A nanobody against a VOC domain-containing protein

A helix glutamate sits at the centre of this site, within reach of all three of the nanobody's binding loops. Other acidic residues lie along the same helix, next to a patch of proline and valine and a turn made of glycines. The target is a VOC domain-containing protein from Pseudomonadota. All structures here are models, and the effects on binding are computed estimates that no experiment has checked.

Target sequence: MKKPEIARMHVALAVQDLEAAIEEFTERLGAPPVVVAGGEYALFLVGCLNLSISEIPGQAGKLRHLGFEDTTSSEFTVETDDNGFMWERFTLPQQAQEINERWPGTDWTPSPEQLPTKG

Starting nanobody: QVQLVESGGGLVQAGGSLRLSCAASGRTDSIFTMGWFRQAPGKEREFVAVVYVKYDITDYAHSVKGRFTISRDNAKNTVYLQMNSLKPEDTAVYYCAVLEGGPGRERYRYWGQGTQVTVSS

Structure prediction before any mutation:
């Protein structure tokens, strides 16, 4: 493999109130979240965007990390660049595994329609 | 502008079940979530379960997963919390909560008066 195959750009944001933020982002993105977890986390998959929001009062509006949904990824990875930005790399199933490990009752599995159609 | 009436609390032995109800009245057409929180003596109020009413999305606290089920009756604007396999640690005042409003408008969170659930060993 010479090049990664990026399905979506991942953006992770902090919000003040998850329930209110889900309403706001659903309106702006035109689709509801694909998973909501633990009263703390929601994930949106819209076009080429893999957007997560996390309820962290006091940090609302801050970027938590960036990343790539890379269909060739063999494992979920995280690295921090020289500017201090965290970068994640994962397949959508690997992201689902991380969510389900963090919030064990969630048991979310991406549907076929949510997986990249071209890889 | 949204009024909430809870019922269904009480005393139950460990391993038992209770069903809580919360009926919403008033301005119910702009409700976005209906849910439950609880507060045990000496502890902060904690999230239990929520339904996002327009999207058929539910969510639960880890501590109640697999034991509690949130559901609703749209015709009556009523949300239920079915609590099974109750433990003494579930003893708390349970509050119904509703988030009302929308983007570009003021949002208000309304709370019920609370209903006591006591689980004896």
């Amino acid at each position: 493999m010479k090049k990664p195959e990026i399905a979506r750009m991942h953006v992770a944001l902090a919000v003040q109130d998850l329930e209110a933020a889900i309403e706001e982002f659903t309106e702006r993105l035109g689709a509801p979240p694909v998973v909501v977890a633990g009263g703390e986390y929601a994930l949106f998959l819209v076009g080429c965007l893999n957007l997560s929001i996390s309820e962290i009062p006091g940090q609302a509006g801050k970027l938590r990390h960036l990343g790539f949904e890379d269909t060739t990824s063999s494992e979920f990875t995280v690295e921090t660049d020289d500017n201090g930005f965290m970068w994640e790399r994962f397949t959508l199933p690997q992201q689902a595994q991380e969510i389900n490990e963090r919030w064990p009752g969630t048991d979310w599995t991406p549907s076929p329609e949510q997986l990249p159609t071209k890889g | 502008q949204v009024q909430l009436v809870e019922s269904g609390g009480g005393l139950v032995q460990a391993g038992g079940s209770l069903r809580l109800s919360c009926a919403a009245s008033g301005r119910t057409d702009s409700i976005f979530t209906m849910g439950w929180f609880r507060q045990a003596p000496g502890k902060e109020r904690e999230f239990v379960a929520v339904v996002y009413v327009k999207y058929d999305i539910t969510d639960y606290a880890h501590s109640v997963k697999g034991r509690f089920t949130i559901s609703r009756d749209n015709a009556k604007n009523t949300v239920y919390l079915q609590m099974n396999s109750l433990k003494p640690e579930d003893t708390a005042v349970y509050y119904c909560a509703v988030l009302e409003g929308g983007p570009g408008r003021e949002r208000y969170r309304y709370w019920g008066q609370g209903t006591q659930v006591t689980v004896s060993s």

Numbering runs sequentially along each chain and follows no antibody scheme. The central glutamate is target Glu19, touched by binder Thr33 in CDR1, Tyr52 in CDR2, and Leu99 and Arg109 in CDR3. Every mutation is in the binder, and each design is compared with its parent, the best design so far.

The first design changes CDR3 with Pro103Leu, Gly104Arg and Arg109Lys. Pro103 rests on target Glu23 and Glu27, Gly104 has no steady contact, and Arg109 forms salt bridges with target Asp17 and Glu19. It is a better predicted binder and becomes the parent. Leu103 and Arg104 make no lasting contact, Lys109 keeps only the Glu19 bridge, and binder Arg107 now packs against Glu23. The added positive charge may suit this acidic surface, but no mutation can be credited alone.

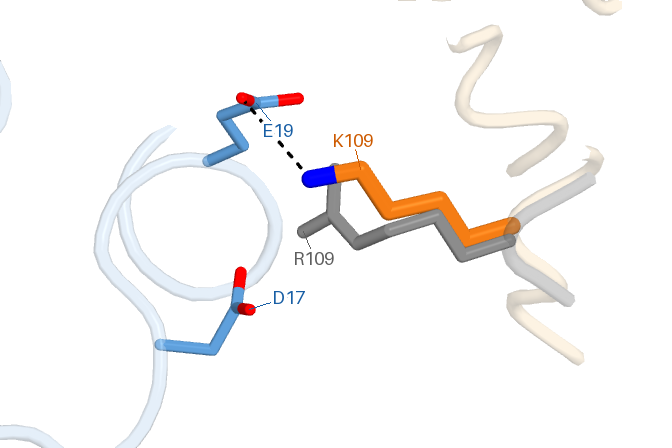
Arg109Lys beside target Asp17 and Glu19, with the old side chain gray, the new one orange and target residues blue. Throughout, dashed lines are the polar contacts of just the one model drawn; the text counts only contacts that most of the models share.

Next come Ser30Asp, Tyr55Leu and Glu106Asp. Only Tyr55, in CDR2, has steady contacts, lying against target Thr26 and Pro32. The modelled interaction gets much weaker, and the design is dropped. No reliable pose emerges. Asp30 adds negative charge to a binder facing an acidic site, which could matter, though the three effects cannot be separated.

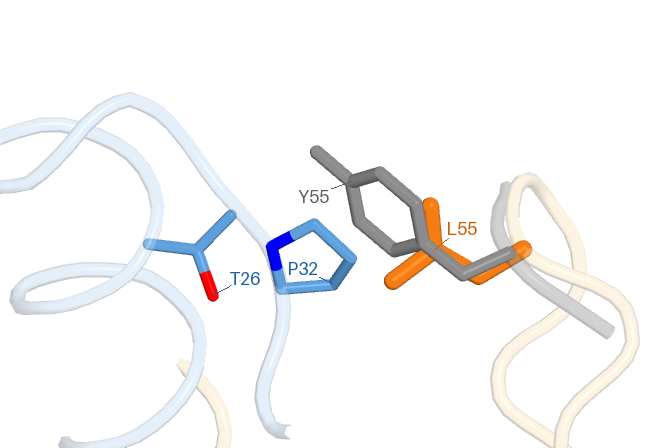
Tyr55Leu overlaid on the parent's pose, near target Thr26 and Pro32.

Tyr55His and Leu99Tyr replace the ring on target Thr26 and Pro32 and the leucine on target Glu19 and Ala20. This design is predicted to bind more weakly and is set aside. The nanobody docks differently, with His55 hydrogen bonding to target Glu55 and Tyr99 to target Arg102. A bulky tyrosine may fit poorly against the helix, and the new bonds belong to another pose, so they add nothing to the original one.

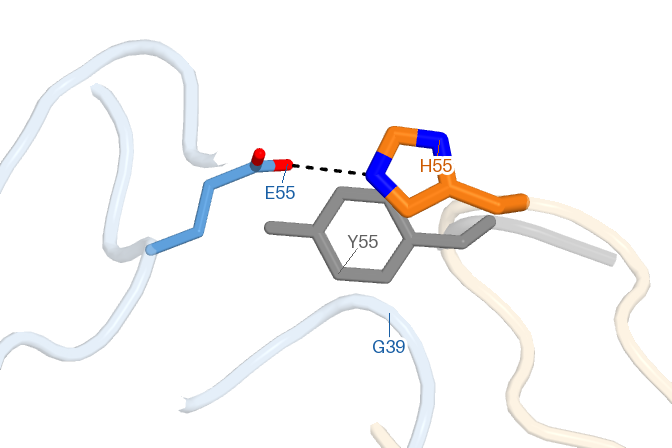
Tyr55His with the old binder overlaid on the new pose, near target Gly39 and Glu55.

Leu103Gly and Glu106Asp alter CDR3 residues that have no steady hold on the target. The pair is predicted to be very harmful, so the parent stays. The model cannot place the binder with confidence, and lost contacts offer no explanation. Glycine may loosen the loop, while Glu106Asp, now seen in two much weaker designs, may disturb its shape.

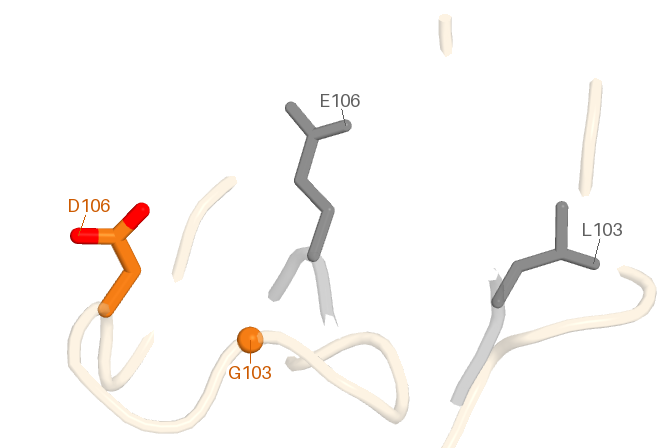
Leu103Gly and Glu106Asp overlaid on the parent's pose, with no target residue close enough to draw.

Asp59Glu is paired with Gly102Asn. In CDR2, Asp59 lies along target Val36, Ala37 and Gly38 and hydrogen bonds to the backbone of Gly38 and Gly39. In CDR3, the backbone of Gly102 bonds to target Glu23. The result is a far poorer predicted binder and is not kept. Its docking is uncertain. Glutamate may overreach the glycine turn, or asparagine may crowd a close backbone approach.

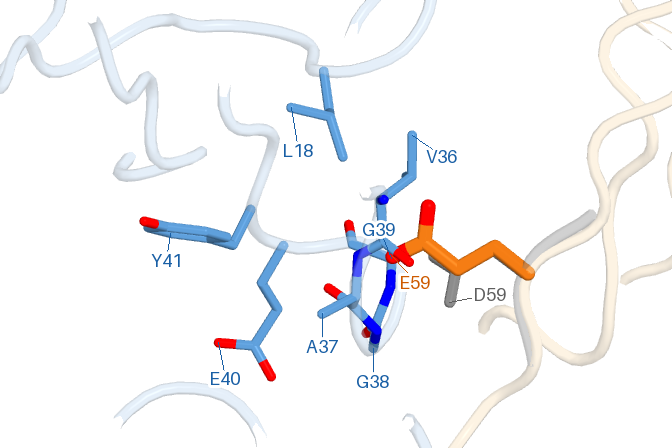
Asp59Glu overlaid on the parent's pose, beside target Val36 to Gly39.

Tyr55Leu returns, this time with Tyr108Lys. Tyr55 touches target Thr26 and Pro32, while Tyr108 in CDR3 has no stable partner. The modelled interaction gets much stronger, and this design becomes the parent. Leu55 keeps only the Pro32 contact, and Lys108 has none that persists. Elsewhere, binder Val50 meets Glu19 and Lys109 gains a bridge to Asp17, while Arg107 loses its packing on Glu23 but keeps the salt bridge. Leucine suits the nonpolar proline ring, and lysine may help through long-range attraction. Their shares are unknown, but Leu55 evidently can be accommodated, which shifts suspicion for the earlier drop to Ser30Asp or Glu106Asp.

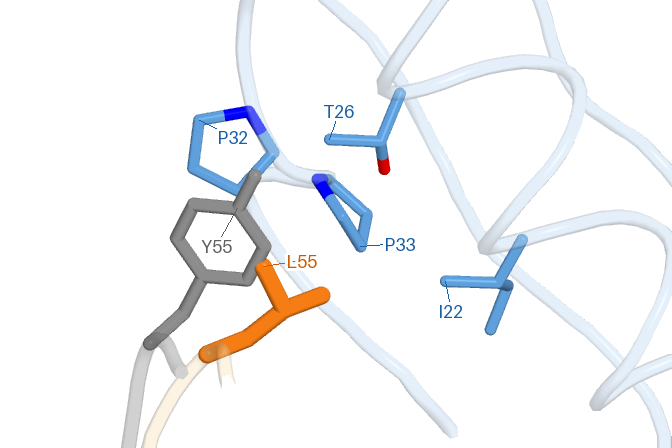
Tyr55Leu among target Ile22, Thr26, Pro32 and Pro33.

Thr33Val and Gly101Arg follow. Thr33 both packs against and hydrogen bonds to target Glu19, and Gly101 only grazes target Glu23. The design is a poorer predicted binder, leaving the parent in place. Val33 retains the packing but has no hydroxyl for the bond. Arg101 forms salt bridges with Glu23 and Glu27, and Arg107 also reaches Glu27. However, binder Phe32 leaves Ile22, Tyr52 leaves Val36, and Gly102 loses its bond to Glu23. The new charge pairs apparently do not make up for the lost close fit.

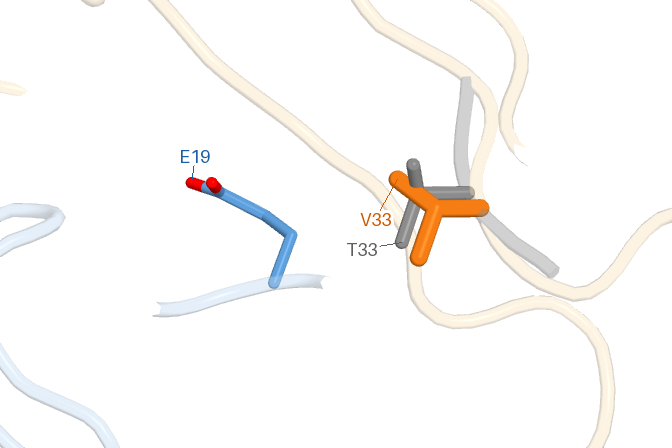
Thr33Val next to target Glu19.

Another design combines Tyr52Phe with two reversions, Leu55Tyr and Lys109Arg. In the parent, Tyr52 covers target Glu19, Ile22 and Val36, Leu55 touches Pro32, and Lys109 bridges Asp17 and Glu19. Together the mutations are predicted to be harmful and are discarded. Phe52 and Arg109 keep the same partners and Tyr55 regains Thr26, while framework Lys65 loses a hydrogen bond to the backbone of target Gly105. Such similar contacts explain little of the decline.

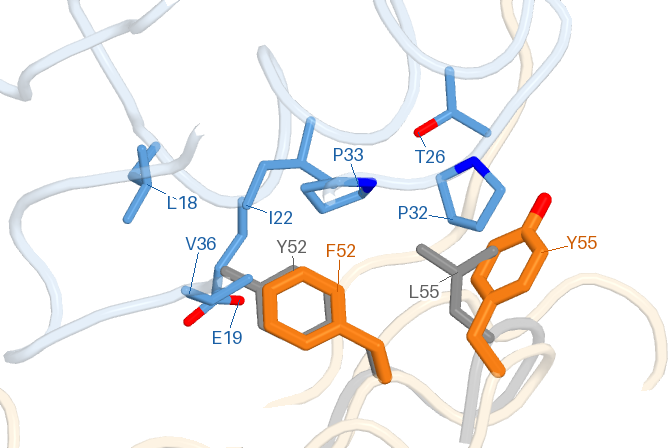
Tyr52Phe and Leu55Tyr near target Glu19, Ile22, Thr26, Pro32 and Val36.

Phe32Leu and Tyr52Ala replace two aromatic rings. Phe32 in CDR1 lies on target Ile22 and Glu23, and Tyr52 meets Ile22 as well as Glu19 and Val36. The design is predicted to bind far more weakly and goes no further. It finds no dependable pose. Shrinking both side chains probably uncovers the nonpolar surface around Ile22.

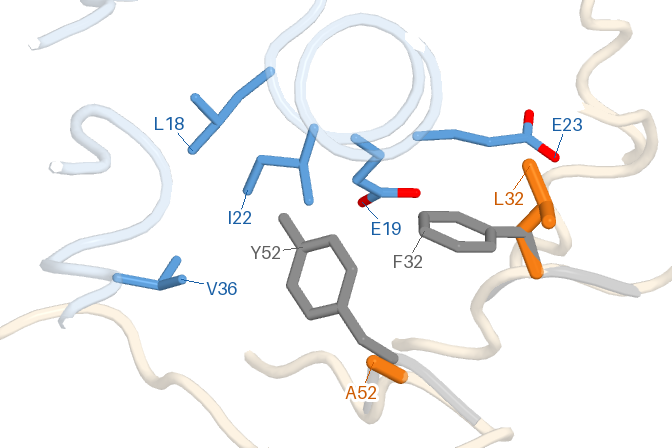
Phe32Leu and Tyr52Ala overlaid on the parent's pose, around target Glu19, Ile22, Glu23 and Val36.

Thr33Asn, Asp59Trp and Leu99Val act on both halves of the site. Thr33 and Leu99 flank target Glu19, and Asp59 bonds to the glycine turn. The modelled interaction weakens sharply, and the parent stands. The placement of the binder is unresolved. Tryptophan is probably too large for the turn and cannot accept hydrogen bonds as aspartate does, although the changes around Glu19 may contribute.

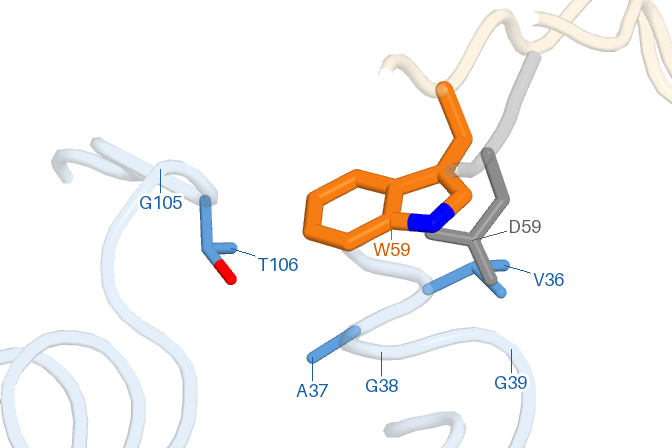
Asp59Trp near target Val36 to Gly39, Gly105 and Thr106.

Phe32Arg, Ile57Lys and Arg107Asp put a new charge in each loop. Phe32 packs on target Ile22 and Glu23, Ile57 on Pro33 and Val36, and Arg107 rests on Ala20 while bridging Glu23 and Glu24. This is a much poorer predicted binder and is dropped. No convincing complex forms. Two charges replace nonpolar packing groups, and Asp107 would face like charges, so any of the three could be responsible.

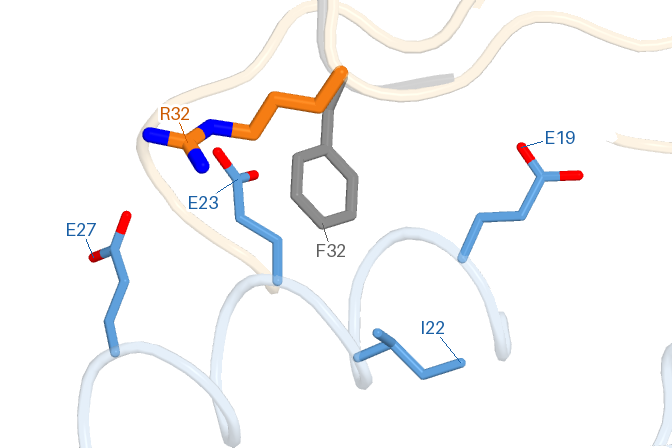
Phe32Arg overlaid on the parent's pose, near target Glu19, Ile22, Glu23 and Glu27.

Tyr52Phe appears again, now with Leu99Arg. Both original residues touch target Glu19, Tyr52 also reaching Ile22 and Val36, and Leu99 reaching Ala20. Predicted binding is far weaker, so neither mutation is retained. Arg99 bridges Asp17 and Glu19 but leaves Ala20, and Phe52 loses Val36. Binder Val50 loses Glu19, and Lys109 loses Asp17. Arginine seems to compete for acids that Lys109 already serves, though its effect is not isolated.

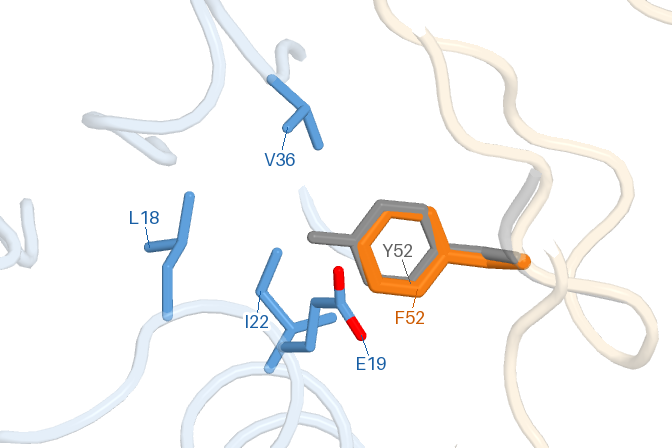
Tyr52Phe beside target Leu18, Glu19, Ile22 and Val36.

Ile57Val and Asp59Ser shorten CDR2 side chains. Ile57 spans target Pro33 and Val36, and Asp59 runs from Val36 into the glycine turn. The modelled interaction gets weaker, and the parent is unchanged. Val57 no longer reaches Pro33. Ser59 preserves the backbone hydrogen bonds but packs only on Val36. The smaller residues probably fill this surface less well.

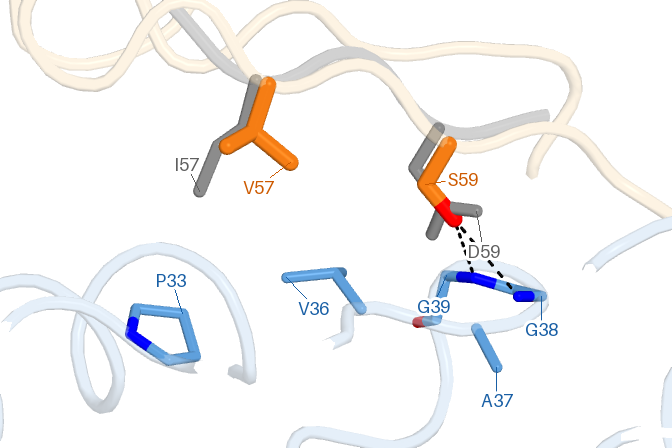
Asp59Ser and Ile57Val along target Pro33 and Val36 to Gly39.

Thr33Tyr, Asp59Tyr and Arg107Lys change the residues that bond to target Glu19, the glycine turn, and Glu23 and Glu24, respectively. The combination is predicted to be very harmful and is not adopted. The model settles on no clear pose. Lysine conserves the charge, so crowding by the tyrosines is the more obvious suspect, though unproven.

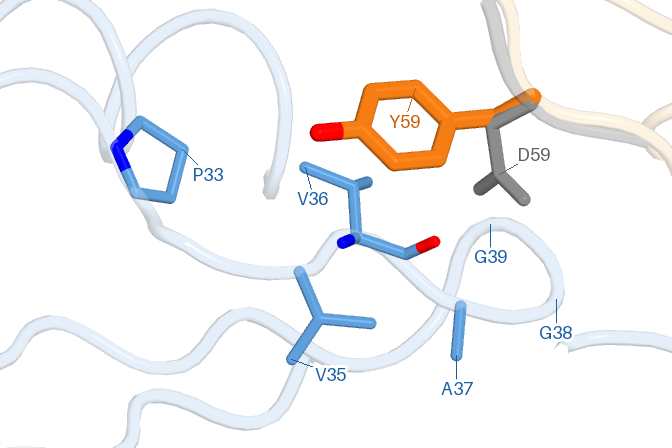
Asp59Tyr overlaid on the parent's pose, near target Pro33 and Val35 to Gly39.

Thr33Asp and Lys109Arg both concern target Glu19, which takes a hydrogen bond from Thr33 and shares Lys109 with Asp17. The design is predicted to bind much more weakly and is set aside. Its pose is unreliable. Arg109 bridges these acids in other designs, so repulsion between Asp33 and Glu19 is the likelier cause.

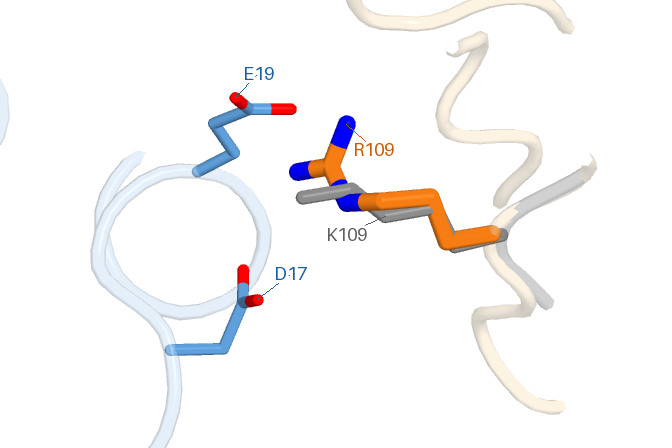
Lys109Arg overlaid on the parent's pose, beside target Asp17 and Glu19.

Asp59Val, Gly101Lys and Arg107His replace the aspartate at the glycine turn, the glycine skimming target Glu23, and the arginine bridging Glu23 and Glu24. The outcome is a far poorer predicted binder, and the parent remains. No trustworthy docking is found. Valine's side chain cannot hydrogen bond to the turn, and histidine is shorter than arginine and mostly neutral, which may outweigh any attraction from Lys101.

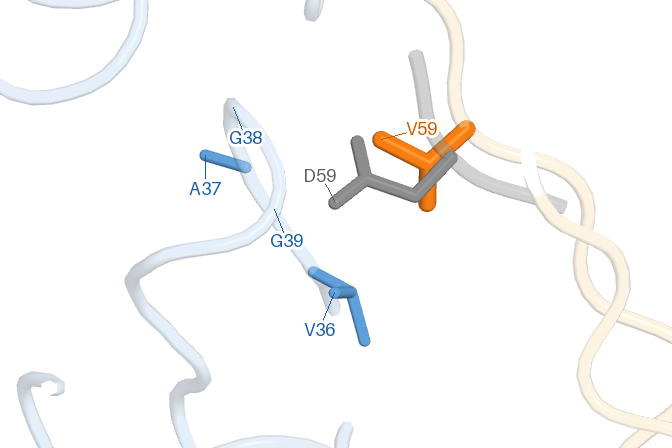
Asp59Val against target Val36, Ala37, Gly38 and Gly39.

The best design overall carries Tyr55Leu, Pro103Leu, Gly104Arg, Tyr108Lys and Arg109Lys. It is a far better predicted binder than the start, with a confidently modelled interface.

Final nanobody: QVQLVESGGGLVQAGGSLRLSCAASGRTDSIFTMGWFRQAPGKEREFVAVVYVKLDITDYAHSVKGRFTISRDNAKNTVYLQMNSLKPEDTAVYYCAVLEGGLRRERKKYWGQGTQVTVSS

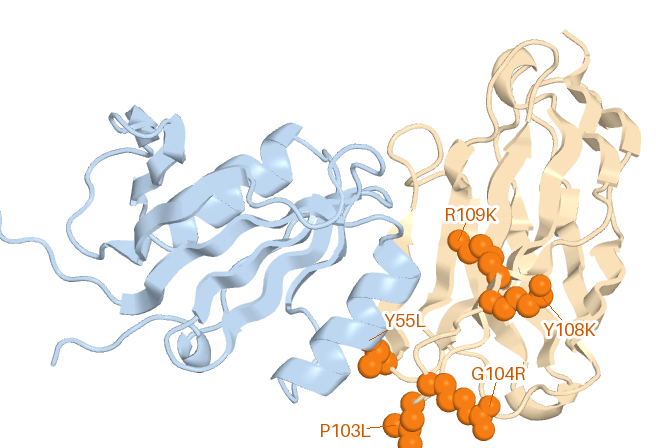
The whole final complex, with the target pale blue, the binder pale orange and the side chains that differ from the start as orange spheres.

The predictions favor a binder that meets the target's acids with positive charge while keeping a close fit. Lys109 pairs with Asp17 and Glu19, and Arg107 with Glu23 and Glu24. Around Glu19, they favor a small hydrogen bond donor at binder position 33 and leucine at 99. Aromatic Phe32 and Tyr52 cover target Ile22, while aliphatic Leu55 and Ile57 cover Pro32, Pro33 and Val36. The glycine turn suits a short hydrogen bond acceptor, Asp59, with framework Phe47 alongside, and framework His62 and Lys65 reach target Pro104 and Gly105.

The models argue against acids facing the helix, bulk at binder positions 33, 59 and 99, smaller or charged residues on the nonpolar patch, and salt bridges gained at the cost of packing. CDR3 positions without steady contacts also deserve care. Since every design changes several residues, these preferences remain inferences from combinations.